Interviewer: The target is the CRISPR-associated endonuclease Cas1 from Bacillota: MRKLLNTLYVTMPDAYLARDGENILIKTENEIRFRIPVHNLEGIVCFGFAGASPGLMHLCCERGVALSIRDRFTIICN

The starting antibody Fv, numbered sequentially along each chain, is: VH: QVQLVQSGAEVKKPGASVKVSCKASGYTFTGNFLHWVRQAPGQRLEWMGWIHLGDDLKKYSQKFQGRVTITRDTSASTAYMELSSLRSEDTAVYYCAGFYVDRPSRTLKQYWGQGTLVTVSS VL: DIQMTQSPSTLSASVGDRVTITCRASQSVDYDLAWYQQKPGKAPKLLIYDATYLASGVPSRFSGSGSGTEFTLTISSLQPDDFATYYCQQHYGGRPTFGQGTKVEIK

A model of the two together, with the target as the first chain:
């Protein structure tokens, strides 16, 4: 069994990821769909992906959040 | 030490295609995104699209959809942008650009190629 | 598309001057705005991201402010290296667009 509480699964097509303070914003069609707190998050897995903002990439780096697009790991931060 | 080095200037006739290369060094190629942006003389920058270098996922600007193709060759650490059905208004400097996270410093860095002039004239 | 409009288009200034450049978006872009510097024959250089954050290696005389639809780049004391063209760029929703540019010239 794997722990799903620490991984955010983004299944929406063309999701754009952005930052608002300590939250991850998930946007589609230029609309904010979700605002997800970053604390305790270990990873984000996107099945549809339209990009990530510089601020989102920086937040993931600060908090040790891994970003994966489908089954391929994206190196944002050490 | 991250570098993006682009192919040389090109002169094309209307209706032709152009393929610009962007060779990356000094970072892990397959873990990064690469954007293509152009600038016509005296005009603003225009985003054309991006590619994820690891899995070939890409997105194109609506303006260029159907004419632009962005690809990569991971064994050569090189990305390509091909623009077809060229017109005189496609005369521009074409740039590749990317972001890289330096793992030791945890800083976000942006890198640009030197630009490639494409001239479209009769 | 989200349209970005800069003012002024051209600005004449002397070394030591305080310079202010404004960028307006056609709709709210929250804080998803960057500022770039570009010199002739060179690629753009990132100055500010997320409206207010200084990019690595950028002098502290550069600052950004604003949110939503209205943003400002300020150079507190203009230096000889700062004569260039400046662009704002939004990336709200993953389809970036740029302003038309502001050329800062020596007076």
């Amino acid at each position: 069994m794997r722990k799903l509480l620490n991984t955010l699964y983004v299944t929406m097509p063309d999701a754009y990821l952005a930052r608002d303070g300590e939250n991850i914003l998930i946007k589609t069609e230029n609309e904010i769909r979700f605002r997800i707190p970053v604390h305790n998050l270990e990873g984000i897995v996107c099945f549809g992906f339209a990009g990530a903002s510089p601020g989102l990439m920086h937040l993931c780096c600060e908090r040790g959040v891994a970003l994966s697009i489908r089954d391929r790991f994206t190196i944002i931060c050490n | 030490q991250v570098q993006l080095v682009q192919s040389g200037a090109e002169v094309k006739k209307p209706g032709a295609s152009v393929k610009v290369s962007c060779k990356a060094s000094g970072y892990t190629f397959t873990g990064n995104f690469l954007h293509w942006v152009r600038q016509a003389p005296g005009q603003r920058l225009e985003w054309m699209g991006w590619i994820h270098l690891g899995d070939d996922l890409k997105k194109y600007s609506q303006k260029f959809q159907g004419r632009v193709t962005i690809t990569r060759d991971t064994s050569a650490s090189t990305a390509y942008m091909e623009l077809s059905s060229l017109r005189s208004e496609d005369t521009a400097v074409y740039y590749c650009a990317g972001f890289y996270v330096d793992r030791p410093s945890r800083t976000l860095k942006q890198y640009w190629g030197q630009g490639t002039l494409v001239t479209v004239s009769s | 598309d989200i349209q970005m409009t800069q003012s002024p288009s051209t600005l004449s200034a002397s070394v030591g001057d305080r310079v202010t450049i404004t960028c307006r978006a056609s709709q709210s872009v929250d804080y998803d705005l960057a500022w770039y510097q570009q010199k002739p024959g060179k690629a753009p250089k990132l100055l500010i991201y997320d409206a207010t954050y200084l990019a690595s290696g950028v002098p502290s005389r550069f600052s950004g402010s604003g949110s939503g639809t209205e943003f400002t780049l300020t150079i507190s004391s203009l230096q000889p290296d700062d004569f260039a063209t400046y662009y704002c760029q939004q990336h709200y929703g993953g389809r970036p667009t740029f302003g038309q540019g502001t050329k800062v010239e020596i007076k």

Designer: Every structure and outcome here is a model's prediction, not an experimental result.

Interviewer: Would heavy-chain L34M/light-chain G93L tighten or loosen the grip on the target?

Designer: Tighten it, the model predicts, so this mutant becomes the running best. In CDR-L3, Gly93 only grazes the target, whereas leucine packs against its Lys27, Thr28 and Glu29. Elsewhere, light-chain Asp30 gains a salt bridge to target Arg33, while light-chain Asp50 and heavy-chain Lys59 gain hydrogen bonds to target Ser53 and the Ala50 backbone, respectively. Position 34 makes no steady contact either way, so leucine is the likelier contributor, though neither edit is isolated.

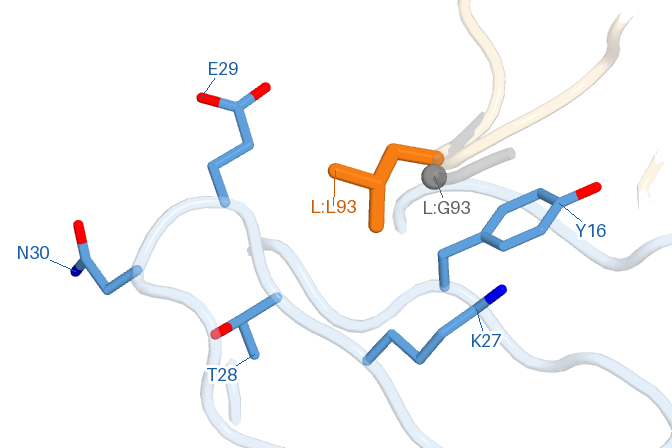
Light-chain G93L beside target Lys27, Thr28 and Glu29, with the old side chain gray, the new one orange and target residues blue. Each close-up shows one of several predicted models, with close polar atoms joined by dashes; the text counts only contacts that most of the models share.

Interviewer: Could heavy-chain R106Q/light-chain L93E give the binder a tighter hold?

Designer: No, a looser hold is predicted. In CDR-H3, position 106 trades a hydrogen bond to the target's Cys61 backbone for one from its own backbone to target His58. Glu93 abandons leucine's patch for target Asn30, perhaps repelled by target Glu29, and the three polar contacts just gained disappear.

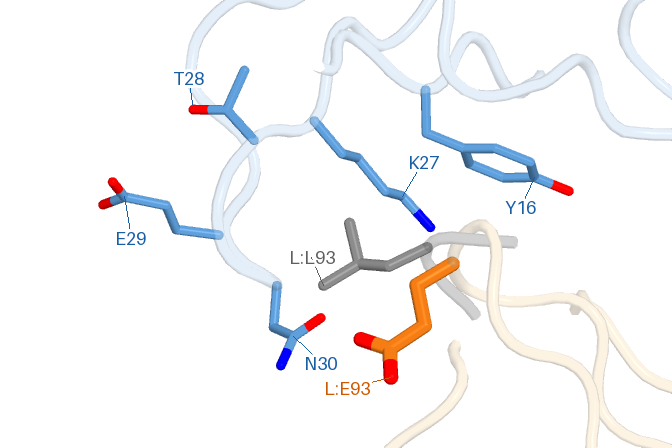
Light-chain L93E near target Lys27, Glu29 and Asn30.

Interviewer: Assess whether heavy-chain W50I/light-chain H91K damages binding.

Designer: It does; predicted binding suffers badly, and the model cannot place the antibody reliably. In the running best, Trp50 in CDR-H2 rests on target Ala50, while His91 in CDR-L3 hydrogen-bonds twice to target Tyr16 and packs against Pro54. Isoleucine and lysine may be poor substitutes for those flat rings.

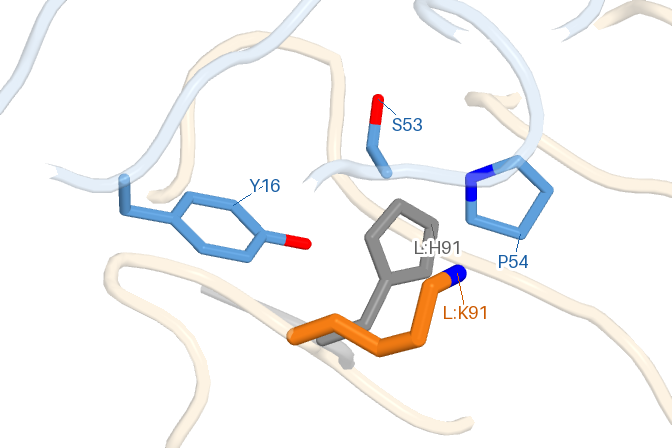
Light-chain H91K with target Tyr16, Ser53 and Pro54.

Interviewer: Would heavy-chain K59P/light-chain D50N tighten or loosen the grip?

Designer: Loosen it greatly, by prediction, leaving no trustworthy pose. Lys59 in CDR-H2 donates a hydrogen bond to the target's Ala50 backbone, which proline cannot do. Asp50 in CDR-L2 bonds to target Ser53 and the Gly55 backbone at the start of a helix, where a negative charge is often favorable. Either loss could matter.

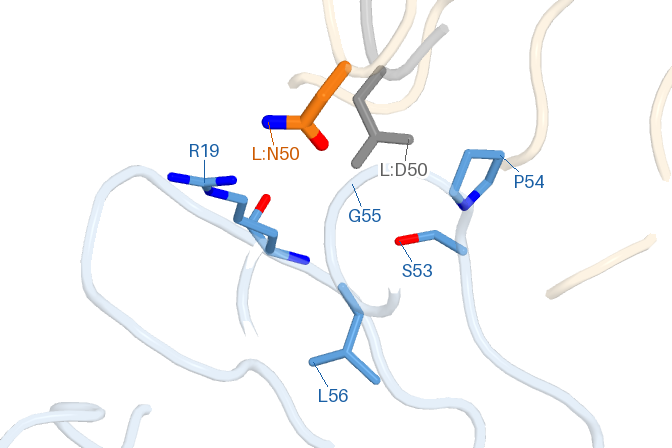
Light-chain D50N by target Ser53, Pro54 and Gly55.

Interviewer: Could light-chain D32Y/Y49F give a tighter hold?

Designer: No, the computed hold is much looser. In CDR-L1, Asp32 gives up its salt bridge to target Lys27, and tyrosine instead lies against target Ala18 and Arg19, bonding to the latter's backbone. Framework Phe49 keeps its packing but lacks the hydroxyl that bonded to target His58. Light-chain Tyr31 gains hydrogen bonds, but these apparently cannot compensate, and the first mutant's three polar gains vanish too.

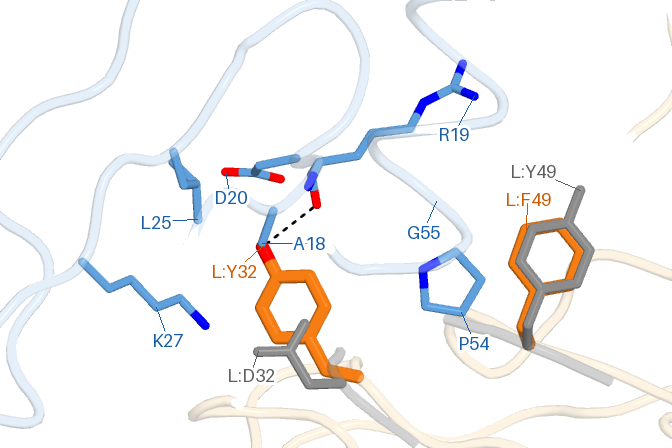
Light-chain D32Y/Y49F with target Ala18, Arg19, Lys27 and Pro54.

Interviewer: Assess whether heavy-chain R106Y/light-chain L93F damages binding.

Designer: It does; modelled binding falls sharply. Tyr106 packs on target Cys61 and Glu62, with a backbone bond to His58. Phe93 reaches target Tyr16 but leaves Glu29, and light-chain Asp30 and Tyr92 both lose their links to target Arg33. The added bulk may shift the loops.

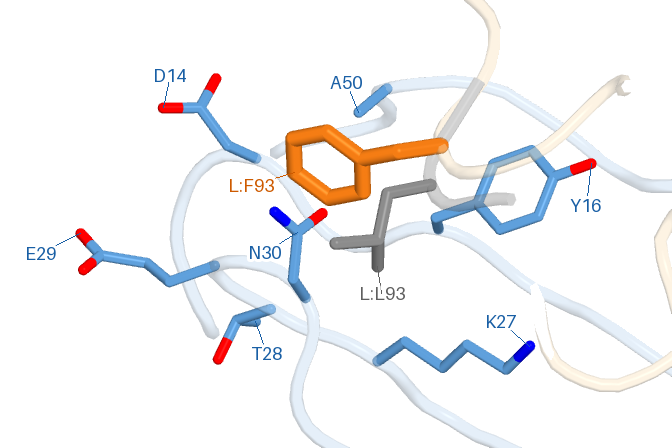
Light-chain L93F among target Tyr16, Lys27, Thr28 and Glu29.

Interviewer: Would heavy-chain H52W/light-chain D32Y tighten or loosen the grip?

Designer: Loosen it severely, the model suggests, and no dependable pose emerges. His52 in CDR-H2 only brushes target Ile69 and Phe73, yet tryptophan may not fit there. Both mutants carrying D32Y fare very poorly, hinting that the salt bridge to target Lys27 matters.

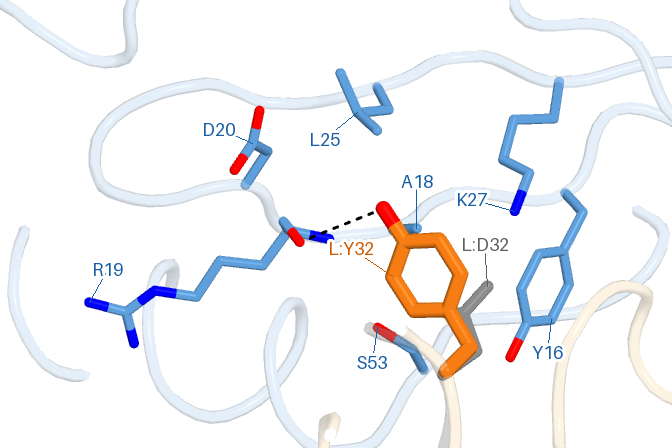
Light-chain D32Y near target Ala18, Arg19 and Lys27.

Interviewer: Could heavy-chain D55I/light-chain H91D give a tighter hold?

Designer: No, a looser one is expected. In CDR-H2, Ile55 packs against target Ile69 and Phe73, where aspartate made little contact. But Asp91 keeps only the backbone bond to target Tyr16, losing histidine's side-chain bond and its packing on Pro54. The light chain's links to target Arg33 and Ser53 also go, and these losses plausibly outweigh the new packing.

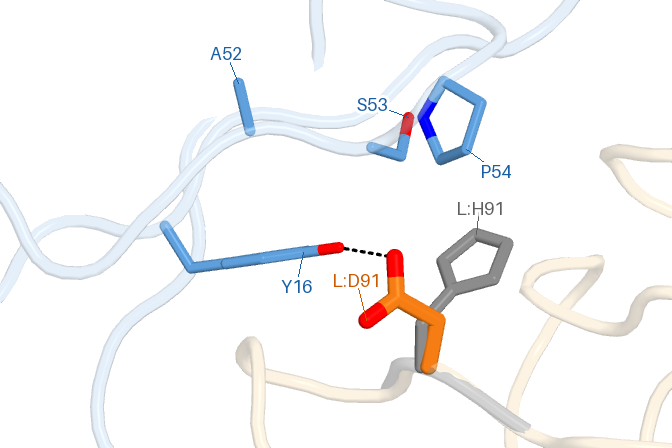
Light-chain H91D beside target Tyr16, Ser53 and Pro54.

Interviewer: Assess whether heavy-chain F33Y/light-chain L93Y damages binding.

Designer: It does; predicted binding suffers heavily, with no convincing placement. Phe33 in CDR-H1 sits against target Phe49, Ile69 and Ile75, a hydrophobic patch where a hydroxyl could be costly to bury. Tyr93 replaces leucine's packing with another bulky ring, so either edit could be responsible.

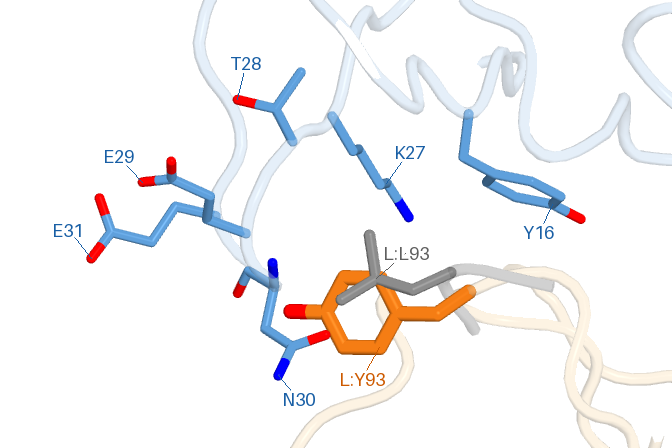
Light-chain L93Y near target Tyr16, Lys27, Thr28 and Glu29.

Interviewer: Would heavy-chain T30V/light-chain Y31L tighten or loosen the grip?

Designer: Neither, likely; the prediction is about level, and the running best stays. Both positions are peripheral. In CDR-H1, valine loses threonine's faint contact with target Phe73, and in CDR-L1, leucine packs on target Asp20, which tyrosine only skimmed. Light-chain Tyr49 loses its bond to target His58, suggesting that bond is dispensable.

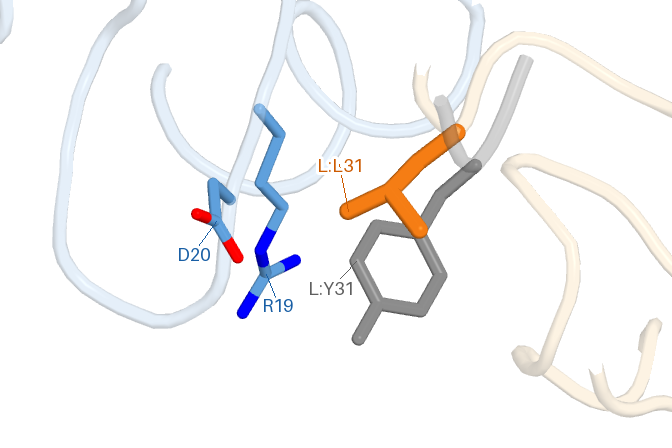
Light-chain Y31L next to target Arg19 and Asp20.

Interviewer: Could heavy-chain R103F/light-chain G94Q give a tighter hold?

Designer: No, the predicted hold is far looser, and the pose is uncertain. Arg103 in CDR-H3 hardly meets target Asn78, and Gly94 in CDR-L3 just grazes target Tyr16 and Ala50, so lost contacts don't explain it. The loop may need glycine's flexibility or small size.

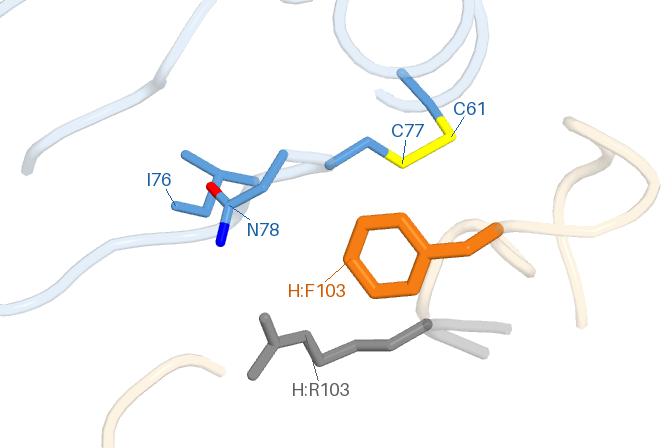
Heavy-chain R103F laid onto the earlier design's pose, near target Cys77 and Asn78.

Interviewer: Assess whether heavy-chain T30V/light-chain D30W damages binding.

Designer: It does; computed binding drops steeply. Val30 again makes no steady contact and was tolerated earlier, which points toward the CDR-L1 edit. Tryptophan packs on target Leu25 and Ile32 but sacrifices aspartate's salt bridges to Lys27 and Arg33. This basic patch seems to favor a countercharge over hydrophobic bulk.

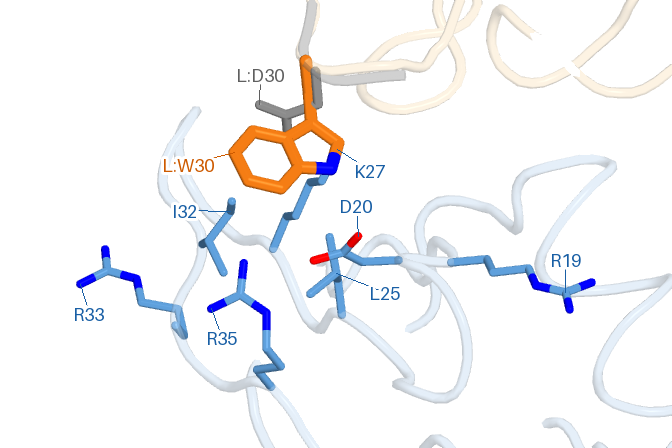
Light-chain D30W among target Leu25, Lys27, Ile32 and Arg33.

Interviewer: Would heavy-chain D55S/R106A tighten or loosen the grip?

Designer: Tighten it, according to the model, making this the running best. Ser55 packs on target Phe73, and shedding a charge may suit that hydrophobic surface. Ala106 swaps arginine's bond to target Cys61 for a backbone bond to His58, but glutamine and tyrosine did so too, so that alone cannot explain the gain. The smaller residues may let the heavy chain settle closer: its Thr28, Phe33 and Val101 now pack on target Ile76, Met57 and His58, respectively.

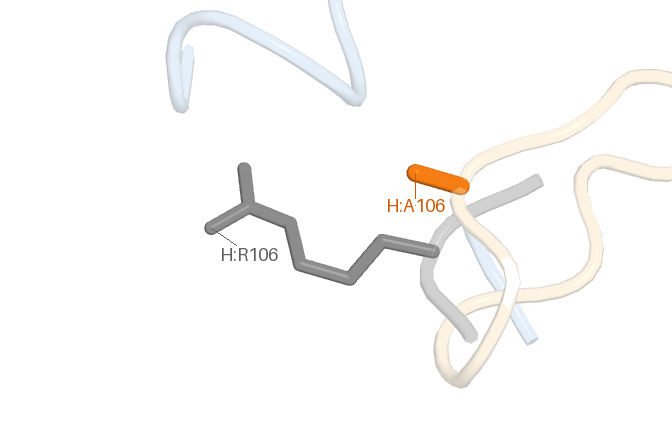
Heavy-chain R106A with the previous binder laid onto the mutant's pose and no target residue near enough to draw.

Interviewer: Could heavy-chain Y27R/light-chain L93S give a tighter hold?

Designer: No, a much looser hold is predicted. Serine bonds to target Asn30 but gives up leucine's packing on Tyr16, Lys27, Thr28 and Glu29. In CDR-H1, Tyr27 only brushes target Asn78 and arginine makes no steady contact, yet neighboring Thr28 and Gly31 lose target Ile76, and Phe33 loses target Met57. The tyrosine may support that loop's shape.

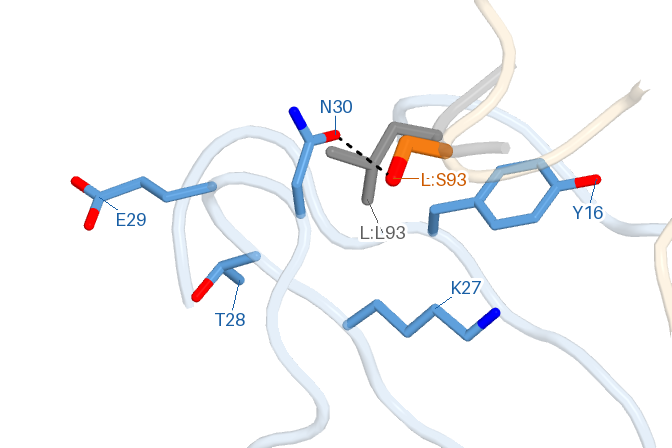
Light-chain L93S by target Tyr16, Lys27, Thr28 and Asn30.

Interviewer: Assess whether heavy-chain F99L/light-chain P96L damages binding.

Designer: It doesn't; predicted binding improves, and this becomes the running best. In CDR-H3, Leu99 packs on target Pro54 and Met57 just as phenylalanine did, while position 96 in CDR-L3 has no steady target contact before or after. The contacts leave this gain unexplained.

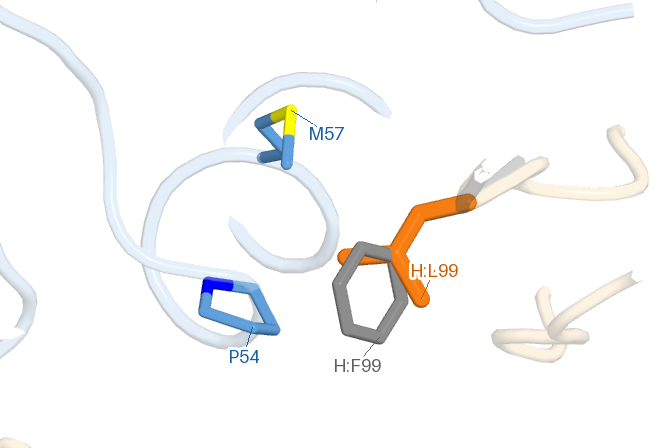
Heavy-chain F99L against target Pro54 and Met57.

Interviewer: Which design is best overall?

Designer: That one, predicted to bind far better than the start, with a confidently modelled interface. It carries heavy-chain L34M/D55S/F99L/R106A and light-chain G93L/P96L.

Its sequence is: VH: QVQLVQSGAEVKKPGASVKVSCKASGYTFTGNFMHWVRQAPGQRLEWMGWIHLGSDLKKYSQKFQGRVTITRDTSASTAYMELSSLRSEDTAVYYCAGLYVDRPSATLKQYWGQGTLVTVSS VL: DIQMTQSPSTLSASVGDRVTITCRASQSVDYDLAWYQQKPGKAPKLLIYDATYLASGVPSRFSGSGSGTEFTLTISSLQPDDFATYYCQQHYLGRLTFGQGTKVEIK

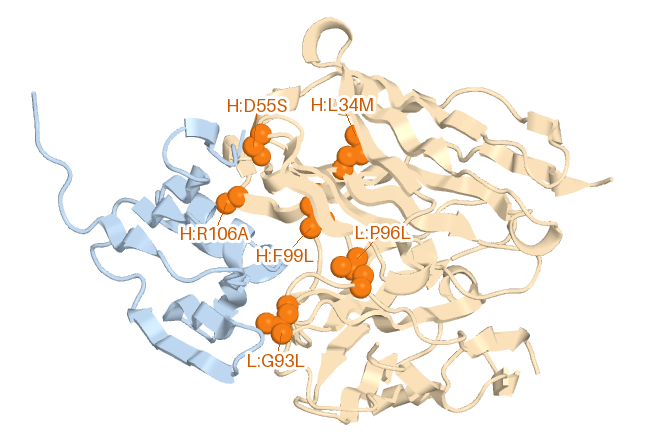
The whole final complex, with the target pale blue, the binder pale orange and side chains that differ from the start as orange spheres.

Interviewer: What does this target want from a binder?

Designer: On the light chain, the predictions favor aspartates at 30 and 32 facing the target's Lys27 and Arg33 patch, Asp50 at target Ser53 and Gly55, and His91 at target Tyr16. Position 93 does best as leucine, a medium-sized hydrophobe against target Lys27 to Glu29.

On the heavy chain, they favor hydrophobic coverage: Phe33 on target Phe49 and Ile75, Trp50 on target Ala50, and Leu99 and Val101 along the target helix from Pro54 to Cys61. Lys59 adds a bond to the target's backbone, and small residues appear to suit 55 and 106.

They argue against trading salt bridges for aromatic packing, or putting rings or polar residues at light-chain 93. Even positions with little contact, such as heavy-chain Tyr27 and light-chain Gly94, deserve caution. Because the edits come in pairs, each single-position preference remains an inference.